Researcher: Which surface of the target does this nanobody cover? The target is an S4 domain protein from Oceanicaulis.

Target sequence: MSAHGESMRCDVWLFRARLYKSRGLAGQMIEKGAVRIDRNGQVTRLTKPAAPVRPGDCLVIRRDADPLRLTVRALPERRGPAPEAQSCYSLETE

Starting nanobody: DVQLVESGGGLVQAGGSLRLSCAASGFTFSEVTMYWGRQAPGKGREWVSGILADGITAYYASSVKGRFTISRDNAKNTLYLQMNNLKPEDTALYYCATLLFDEDSIVNVYKYWGQGTQVTVSS

Computed backbone of the complex, before any changes:
């Protein structure tokens, strides 16, 4: 399996990681600017649901009072149960 | 009701050790990732370590790697942080935290954390 260079659409990843209830909602929130990505110190506000995410990316998901900063750890092949979904990321330690 | 109650903090000299505990209730502890975070006086909160539900896969901030060890006992619903070789810059309020799913909300995930336990490292 080639994990290097692999990516996943951000809307799909957010759905499979159980951060949003549906892929459609994830896409809407991306289009509204709710998701930023930090790659090598460059922070970009995503606007396209298809924007790629990769292991090691830092995502910042804007929420009302408490933004969620997380590191992508895996690209899941499905929306699995909570422990599987949570294994796909960790809160940002850096 | 979700409760996270930290204990084990205190005053310790540099080079010393402390073991923090976090007693959890009100959710299925064994199914979620658990985290330790800290907040030093006058500084923002930072995440220190996390451990997956499997109790094996753990992540650490670079500032504590090799000195701190996260662990969990799913049978006792308890999270631990073993802190060795403590430094004055480790002085902070330490809190445990988790992300819980709410299948009824649009945003599936909510953060929960405890009140914290104070760790003070003197030189």
């Amino acid at each position: 399996m080639s994990a290097h260079g692999e990516s996943m659409r951000c809307d799909v990843w957010l759905f499979r990681a159980r951060l949003y209830k549906s892929r459609g909602l994830a896409g809407q929130m991306i289009e509204k600017g709710a998701v930023r990505i930090d790659r090598n110190g460059q922070v970009t506000r995503l606007t396209k649901p298809a924007a790629p995410v990769r292991p090691g990316d830092c995502l910042v998901i804007r929420r009302d009072a408490d933004p969620l900063r997380l590191t992508v750890r895996a690209l899941p092949e499905r929306r699995g149960p909570a422990p599987e979904a949570q294994s796909c990321y960790s809160l940002e330690t850096e | 009701d979700v409760q996270l109650v930290e204990s084990g903090g205190g005053l310790v000299q540099a080079g010393g050790s402390l073991r923090l505990s976090c007693a959890a209730s009100g959710f299925t502890f064994s199914e979620v990732t658990m985290y330790w975070g800290r907040q030093a006086p006058g500084k923002g909160r930072e995440w220190v370590s996390g451990i997956l539900a499997d109790g094996i896969t753990a992540y650490y901030a670079s500032s504590v790697k090799g000195r701190f060890t996260i662990s969990r006992d799913n049978a006792k619903n308890t999270l631990y942080l073993q802190m060795n070789n403590l430094k004055p810059e480790d002085t902070a309020l330490y809190y445990c935290a988790t992300l819980l799913f709410d299948e009824d909300s649009i945003v599936n995930v909510y953060k929960y954390w405890g009140q914290g336990t104070q760790v003070t490292v003197s030189s």

Modeller: It covers a helix, strand and tail near the target's C terminus, along with neighboring strands and a loop and helix from earlier in the chain. All structures and binding effects here are computed, not measured. Numbering is sequential along each chain, with no antibody scheme.

Researcher: What does Leu99Phe do in the binder's CDR3?

Modeller: Predicted binding is greatly reduced. Leu99 rests against the target's Leu68 and Tyr89, and its backbone hydrogen-bonds to Gln86. The phenylalanine design has no reliable pose, so a poor fit for the larger ring is only an inference.

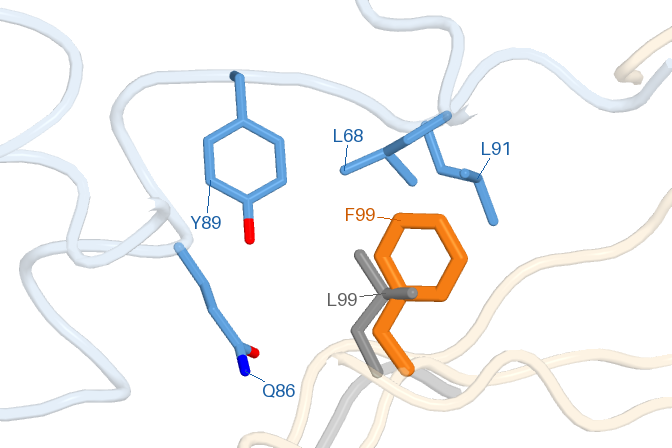
Leu99Phe, with the old side chain in gray, the new one in orange, and target Leu68, Gln86, Tyr89 and Leu91 in blue. Each close-up shows one of several predicted models, with close polar atoms joined by dashes; some don't hold up in repeat predictions, and the text doesn't count them.

Researcher: And Thr33Ser, in CDR1?

Modeller: It is computed to be unfavorable. Serine keeps the backbone hydrogen bond to target Gln86 and lies against that residue, but binder Tyr35 loses its contact with target Ser90 and its hydrogen bond to the Leu91 backbone. Threonine's methyl group may help position this stretch.

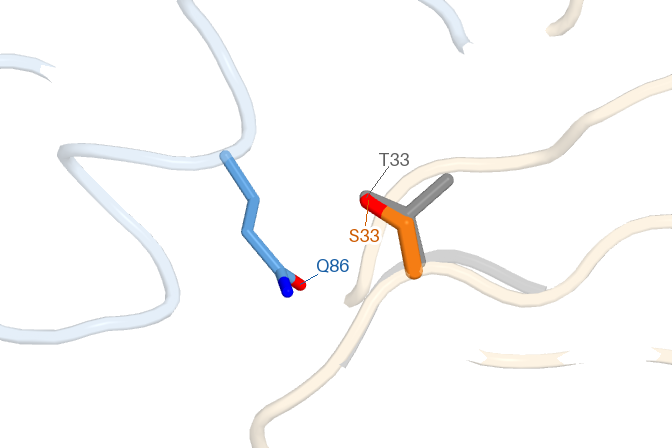
Thr33Ser beside target Gln86.

Researcher: What happens with Tyr35Leu, also in CDR1?

Modeller: The modelled interaction gets much weaker. Tyr35 lies along target Ser90 and Leu91 and hydrogen-bonds to the Leu91 backbone. Leucine is shorter and has no hydroxyl, which may explain the loss, though this design cannot be placed with confidence.

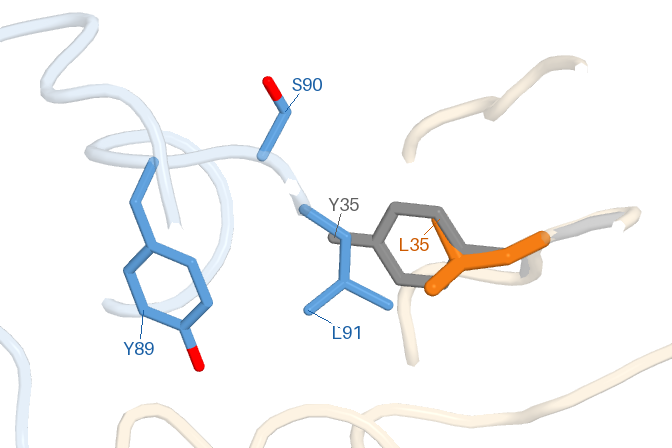
Tyr35Leu laid onto the earlier design's pose, with target Tyr89, Ser90 and Leu91.

Researcher: How does Tyr59Trp fare in CDR2?

Modeller: It is predicted to bind more weakly, so the start remains the best design so far. Tyr59 touches target Arg73 and Ser90, whereas tryptophan keeps only Ser90. Despite gains at binder Thr33 and Trp47, Tyr35 loses target Ser90 and Leu99 loses target Leu68, suggesting that the bulkier ring shifts the fit.

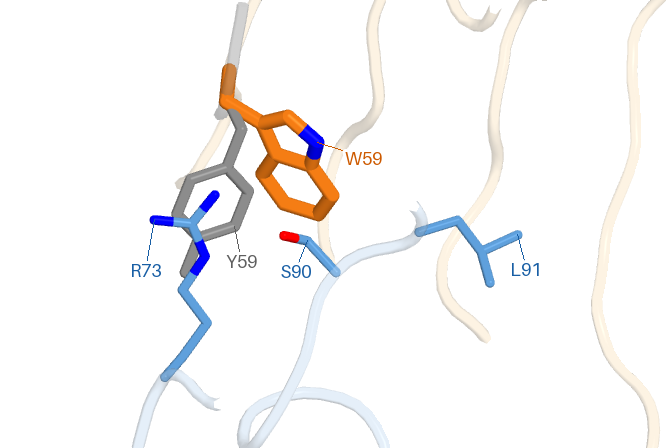
Tyr59Trp with target Arg73, Ser90 and Leu91.

Researcher: What about Val32Tyr, in CDR1?

Modeller: Predicted binding is improved, and this becomes the best design so far. Valine touches only Gln86 on the target helix, while tyrosine also reaches Ala82, so the ring probably helps by covering more of the helix. Elsewhere, binder Trp47 gains target Thr93, and binder Lys111 loses target Leu68.

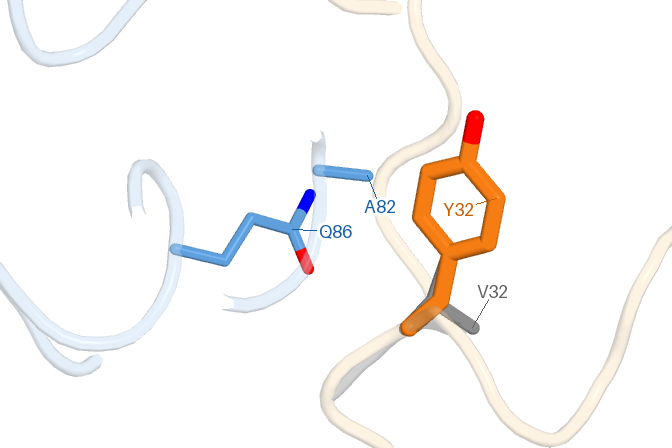
Val32Tyr with target Ala82 and Gln86.

Researcher: With Tyr32 in place, what does Thr33Asn do next door?

Modeller: It is predicted to be very harmful. Asparagine keeps threonine's backbone hydrogen bond to target Gln86 and adds bonds to the backbones of Gln86 and Tyr89, while binder Ile106 loses target Tyr20. These contacts do not explain so large a drop. Threonine stays.

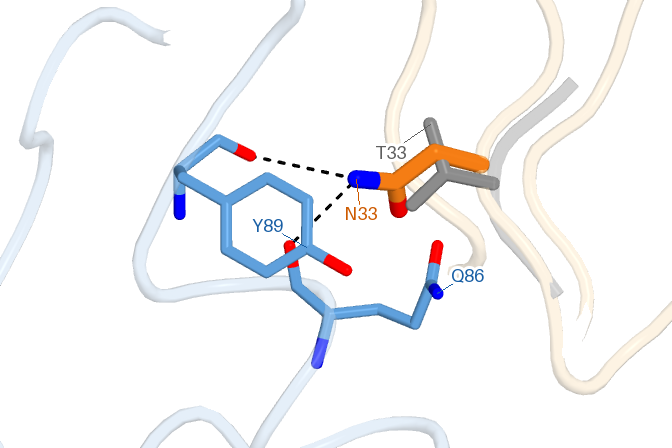
Thr33Asn with target Gln86 and Tyr89.

Researcher: And Val107Pro, in CDR3?

Modeller: This design is predicted to bind more tightly, so Pro107 is carried forward with Tyr32. Proline meets the same target residues as valine: Tyr20, Ile61 and Arg63. Changes elsewhere are mixed, with binder Ser62 gaining a backbone hydrogen bond to target Glu94 and binder Val109 losing one to target Arg63. Proline restricts the backbone and may hold the loop in a suitable shape.

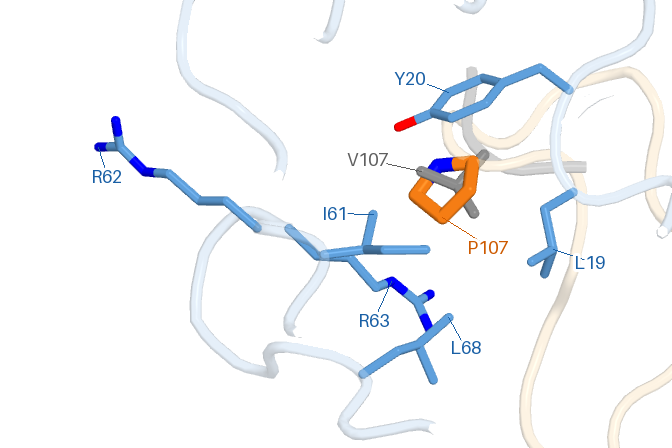
Val107Pro among target Leu19, Tyr20, Ile61, Arg62, Arg63 and Leu68.

Researcher: What comes of Asn108Gly, at the next position?

Modeller: The modelled interaction gets weaker, and asparagine stays. Asn108 lies against target Tyr20 and Lys21 and hydrogen-bonds to the backbones of Leu19 and Lys21. Glycine only grazes Leu19, and binder Ser62 loses its bonds to target Glu94. This target loop seems to need a side chain against it, and glycine may also loosen CDR3.

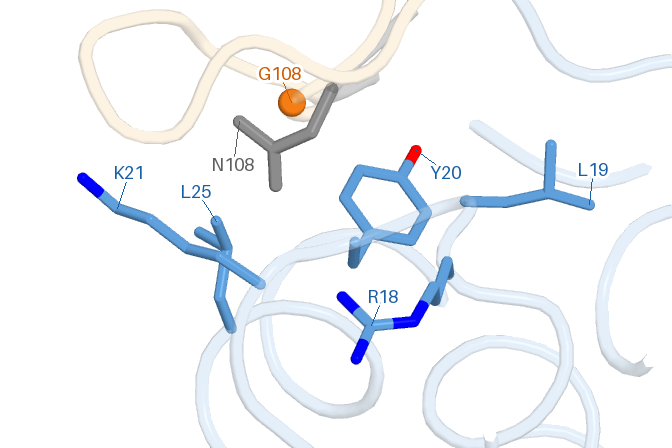
Asn108Gly with target Arg18, Leu19, Tyr20, Lys21 and Leu25.

Researcher: How about Leu99Arg, earlier in CDR3?

Modeller: It is computed to be strongly unfavorable. In the best design so far, Leu99 touches target Leu91 and keeps its backbone bond to Gln86, but arginine yields no trustworthy pose. Together with the phenylalanine result, this suggests a hydrophobic site with little room for anything larger than leucine.

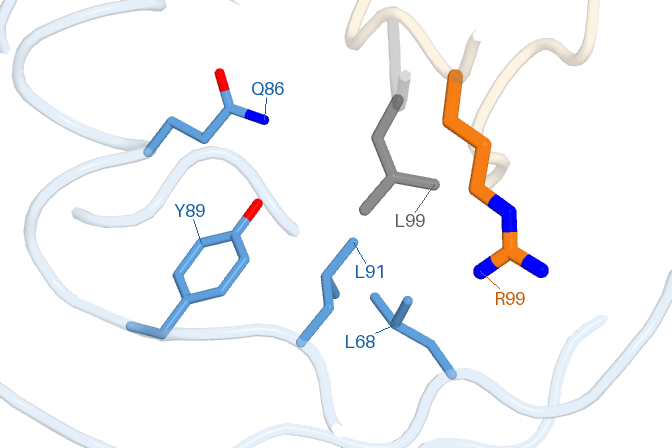
Leu99Arg with target Leu68, Gln86, Tyr89 and Leu91.

Researcher: What does Phe101Leu do in the same loop?

Modeller: Predicted binding is essentially unchanged, and Phe101 stays. The ring contacts target Arg18, Ala82 and Gln86. Leucine keeps Arg18 and Ala82, which appears to be enough, even though binder Ser62 also loses its hydrogen bonds to target Glu94.

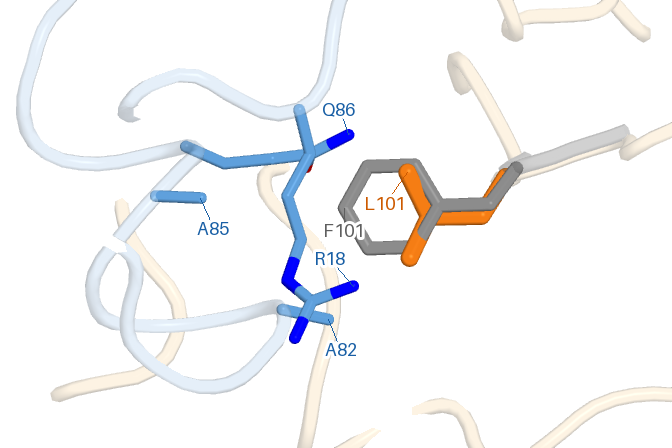
Phe101Leu with target Arg18, Ala82, Ala85 and Gln86.

Researcher: And Glu31Val, in CDR1?

Modeller: It is predicted to be harmless, but brings no clear gain and is not kept. Glutamate touches target Pro83, and valine adds Ala82. Neither the lost charge nor the added nonpolar contact seems to matter much.

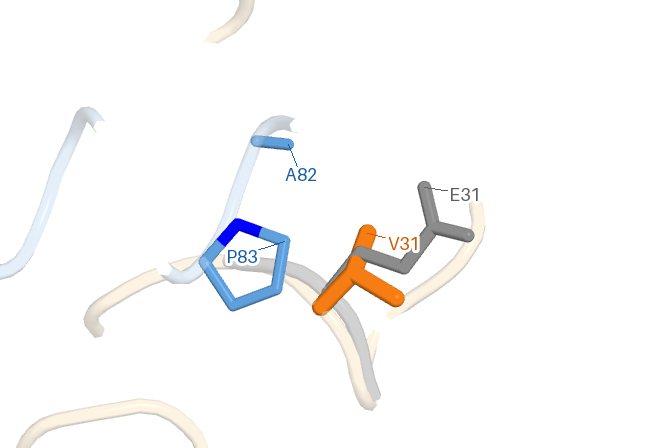
Glu31Val beside target Ala82 and Pro83.

Researcher: What about Glu31Tyr?

Modeller: The modelled interaction stays about the same, so Glu31 remains. Tyrosine likewise adds target Ala82 to the Pro83 contact. Acidic, branched and aromatic side chains all fare alike, which suggests a permissive position.

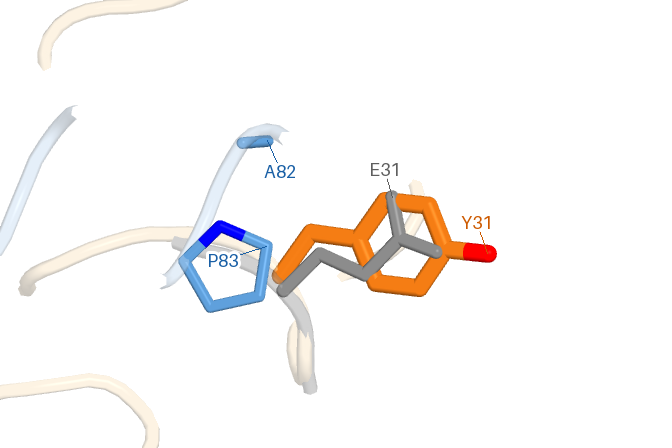
Glu31Tyr beside target Ala82 and Pro83.

Researcher: How does Lys111Leu fare, late in CDR3?

Modeller: It is predicted to be helpful, and joins Tyr32 and Pro107 in the best design so far. Lysine forms a salt bridge with target Asp66, whereas leucine only brushes target Arg63 and Leu91, so the contacts do not account for the gain. Possibly the salt bridge fails to repay the cost of drawing lysine's charge partly out of water.

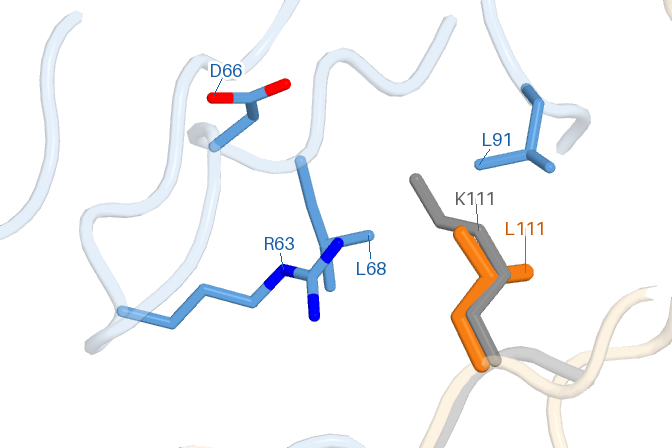
Lys111Leu with target Arg63, Asp66, Leu68 and Leu91.

Researcher: On that design, what does Asn108Glu do?

Modeller: It is computed to be about neutral and is not kept. Glutamate preserves asparagine's contacts with target Leu19, Tyr20 and Lys21 and adds a salt bridge to Lys21, while binder Thr33 loses some contact with target Gln86. Given the glycine result, reaching this loop seems to matter more than charge.

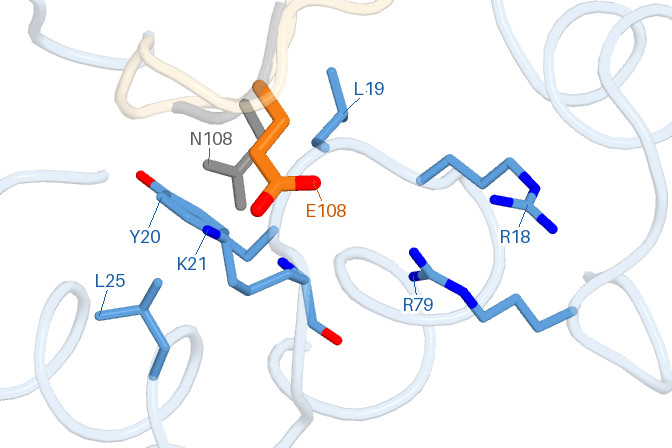
Asn108Glu with target Arg18, Leu19, Tyr20, Lys21, Leu25 and Arg79.

Researcher: And Phe101Leu, now that Leu111 is present?

Modeller: Again, predicted binding is about unchanged, and phenylalanine stays. Leucine holds on to target Arg18 and Ala82 and gives up Gln86, so an aromatic ring appears optional in either setting.

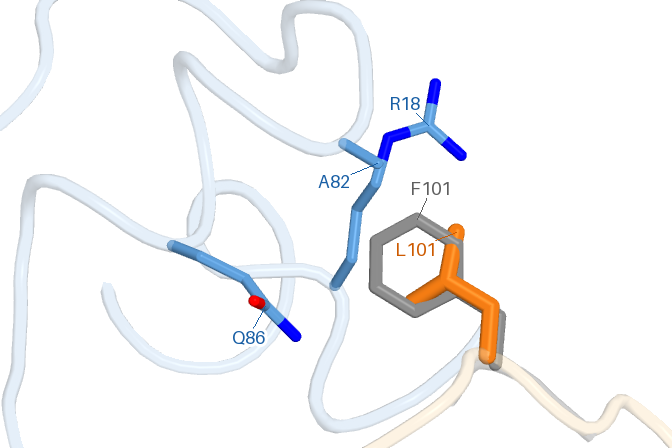
Phe101Leu with target Arg18, Ala82 and Gln86.

Researcher: What happens with Ile106Leu, in CDR3?

Modeller: The design is predicted to bind about as tightly, and Ile106 stays. Isoleucine touches target Met29, while leucine also reaches Tyr20 and Leu25. The side chains match in size and are both hydrophobic, which may be why the wider contact makes little difference.

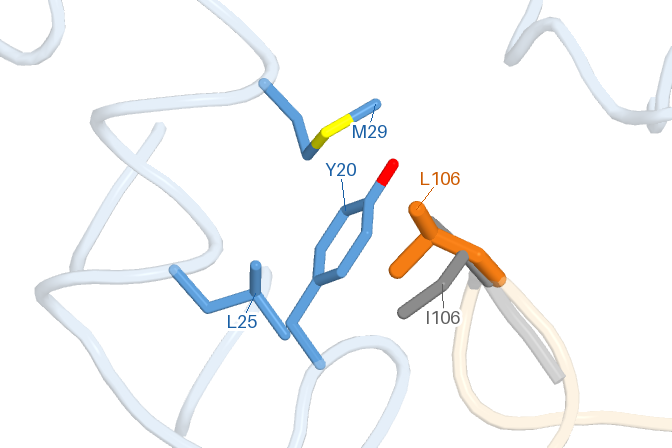
Ile106Leu with target Tyr20, Leu25 and Met29.

Researcher: Which design is best overall?

Modeller: The one carrying Val32Tyr, Val107Pro and Lys111Leu. Its predicted binding is greatly improved over the start, and its interface is modelled with confidence.

Its sequence: DVQLVESGGGLVQAGGSLRLSCAASGFTFSEYTMYWGRQAPGKGREWVSGILADGITAYYASSVKGRFTISRDNAKNTLYLQMNNLKPEDTALYYCATLLFDEDSIPNVYLYWGQGTQVTVSS

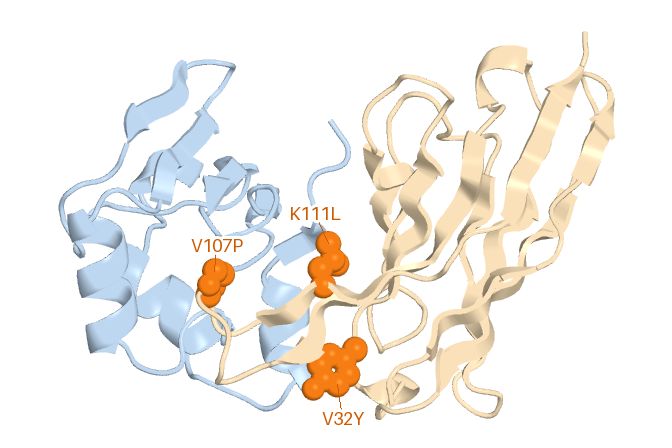
The whole final complex, with the target in pale blue, the binder in pale orange and the side chains that differ from the start as orange spheres.

Researcher: So what does this target want from a binder?

Modeller: Against the target's stretch from Gln86 to Leu91, the predictions favor keeping the binder's compact, branched Thr33, its Tyr35 with both ring and hydroxyl, and its aliphatic Leu99. Around these they favor tyrosine at 32 to cover the target helix, and tyrosine over tryptophan at 59. In CDR3 they favor proline at 107, asparagine or glutamate at 108 to meet the target's Leu19 to Lys21 loop, and leucine over lysine at 111. Binder position 31 accepts varied side chains, and 101 and 106 tolerate leucine.

The predictions argue most strongly against phenylalanine or arginine at binder position 99, leucine at 35 and asparagine at 33, and also against serine at 33 and glycine at 108. On this surface they appear to favor side-chain fit and loop shape over extra hydrogen bonds or salt bridges.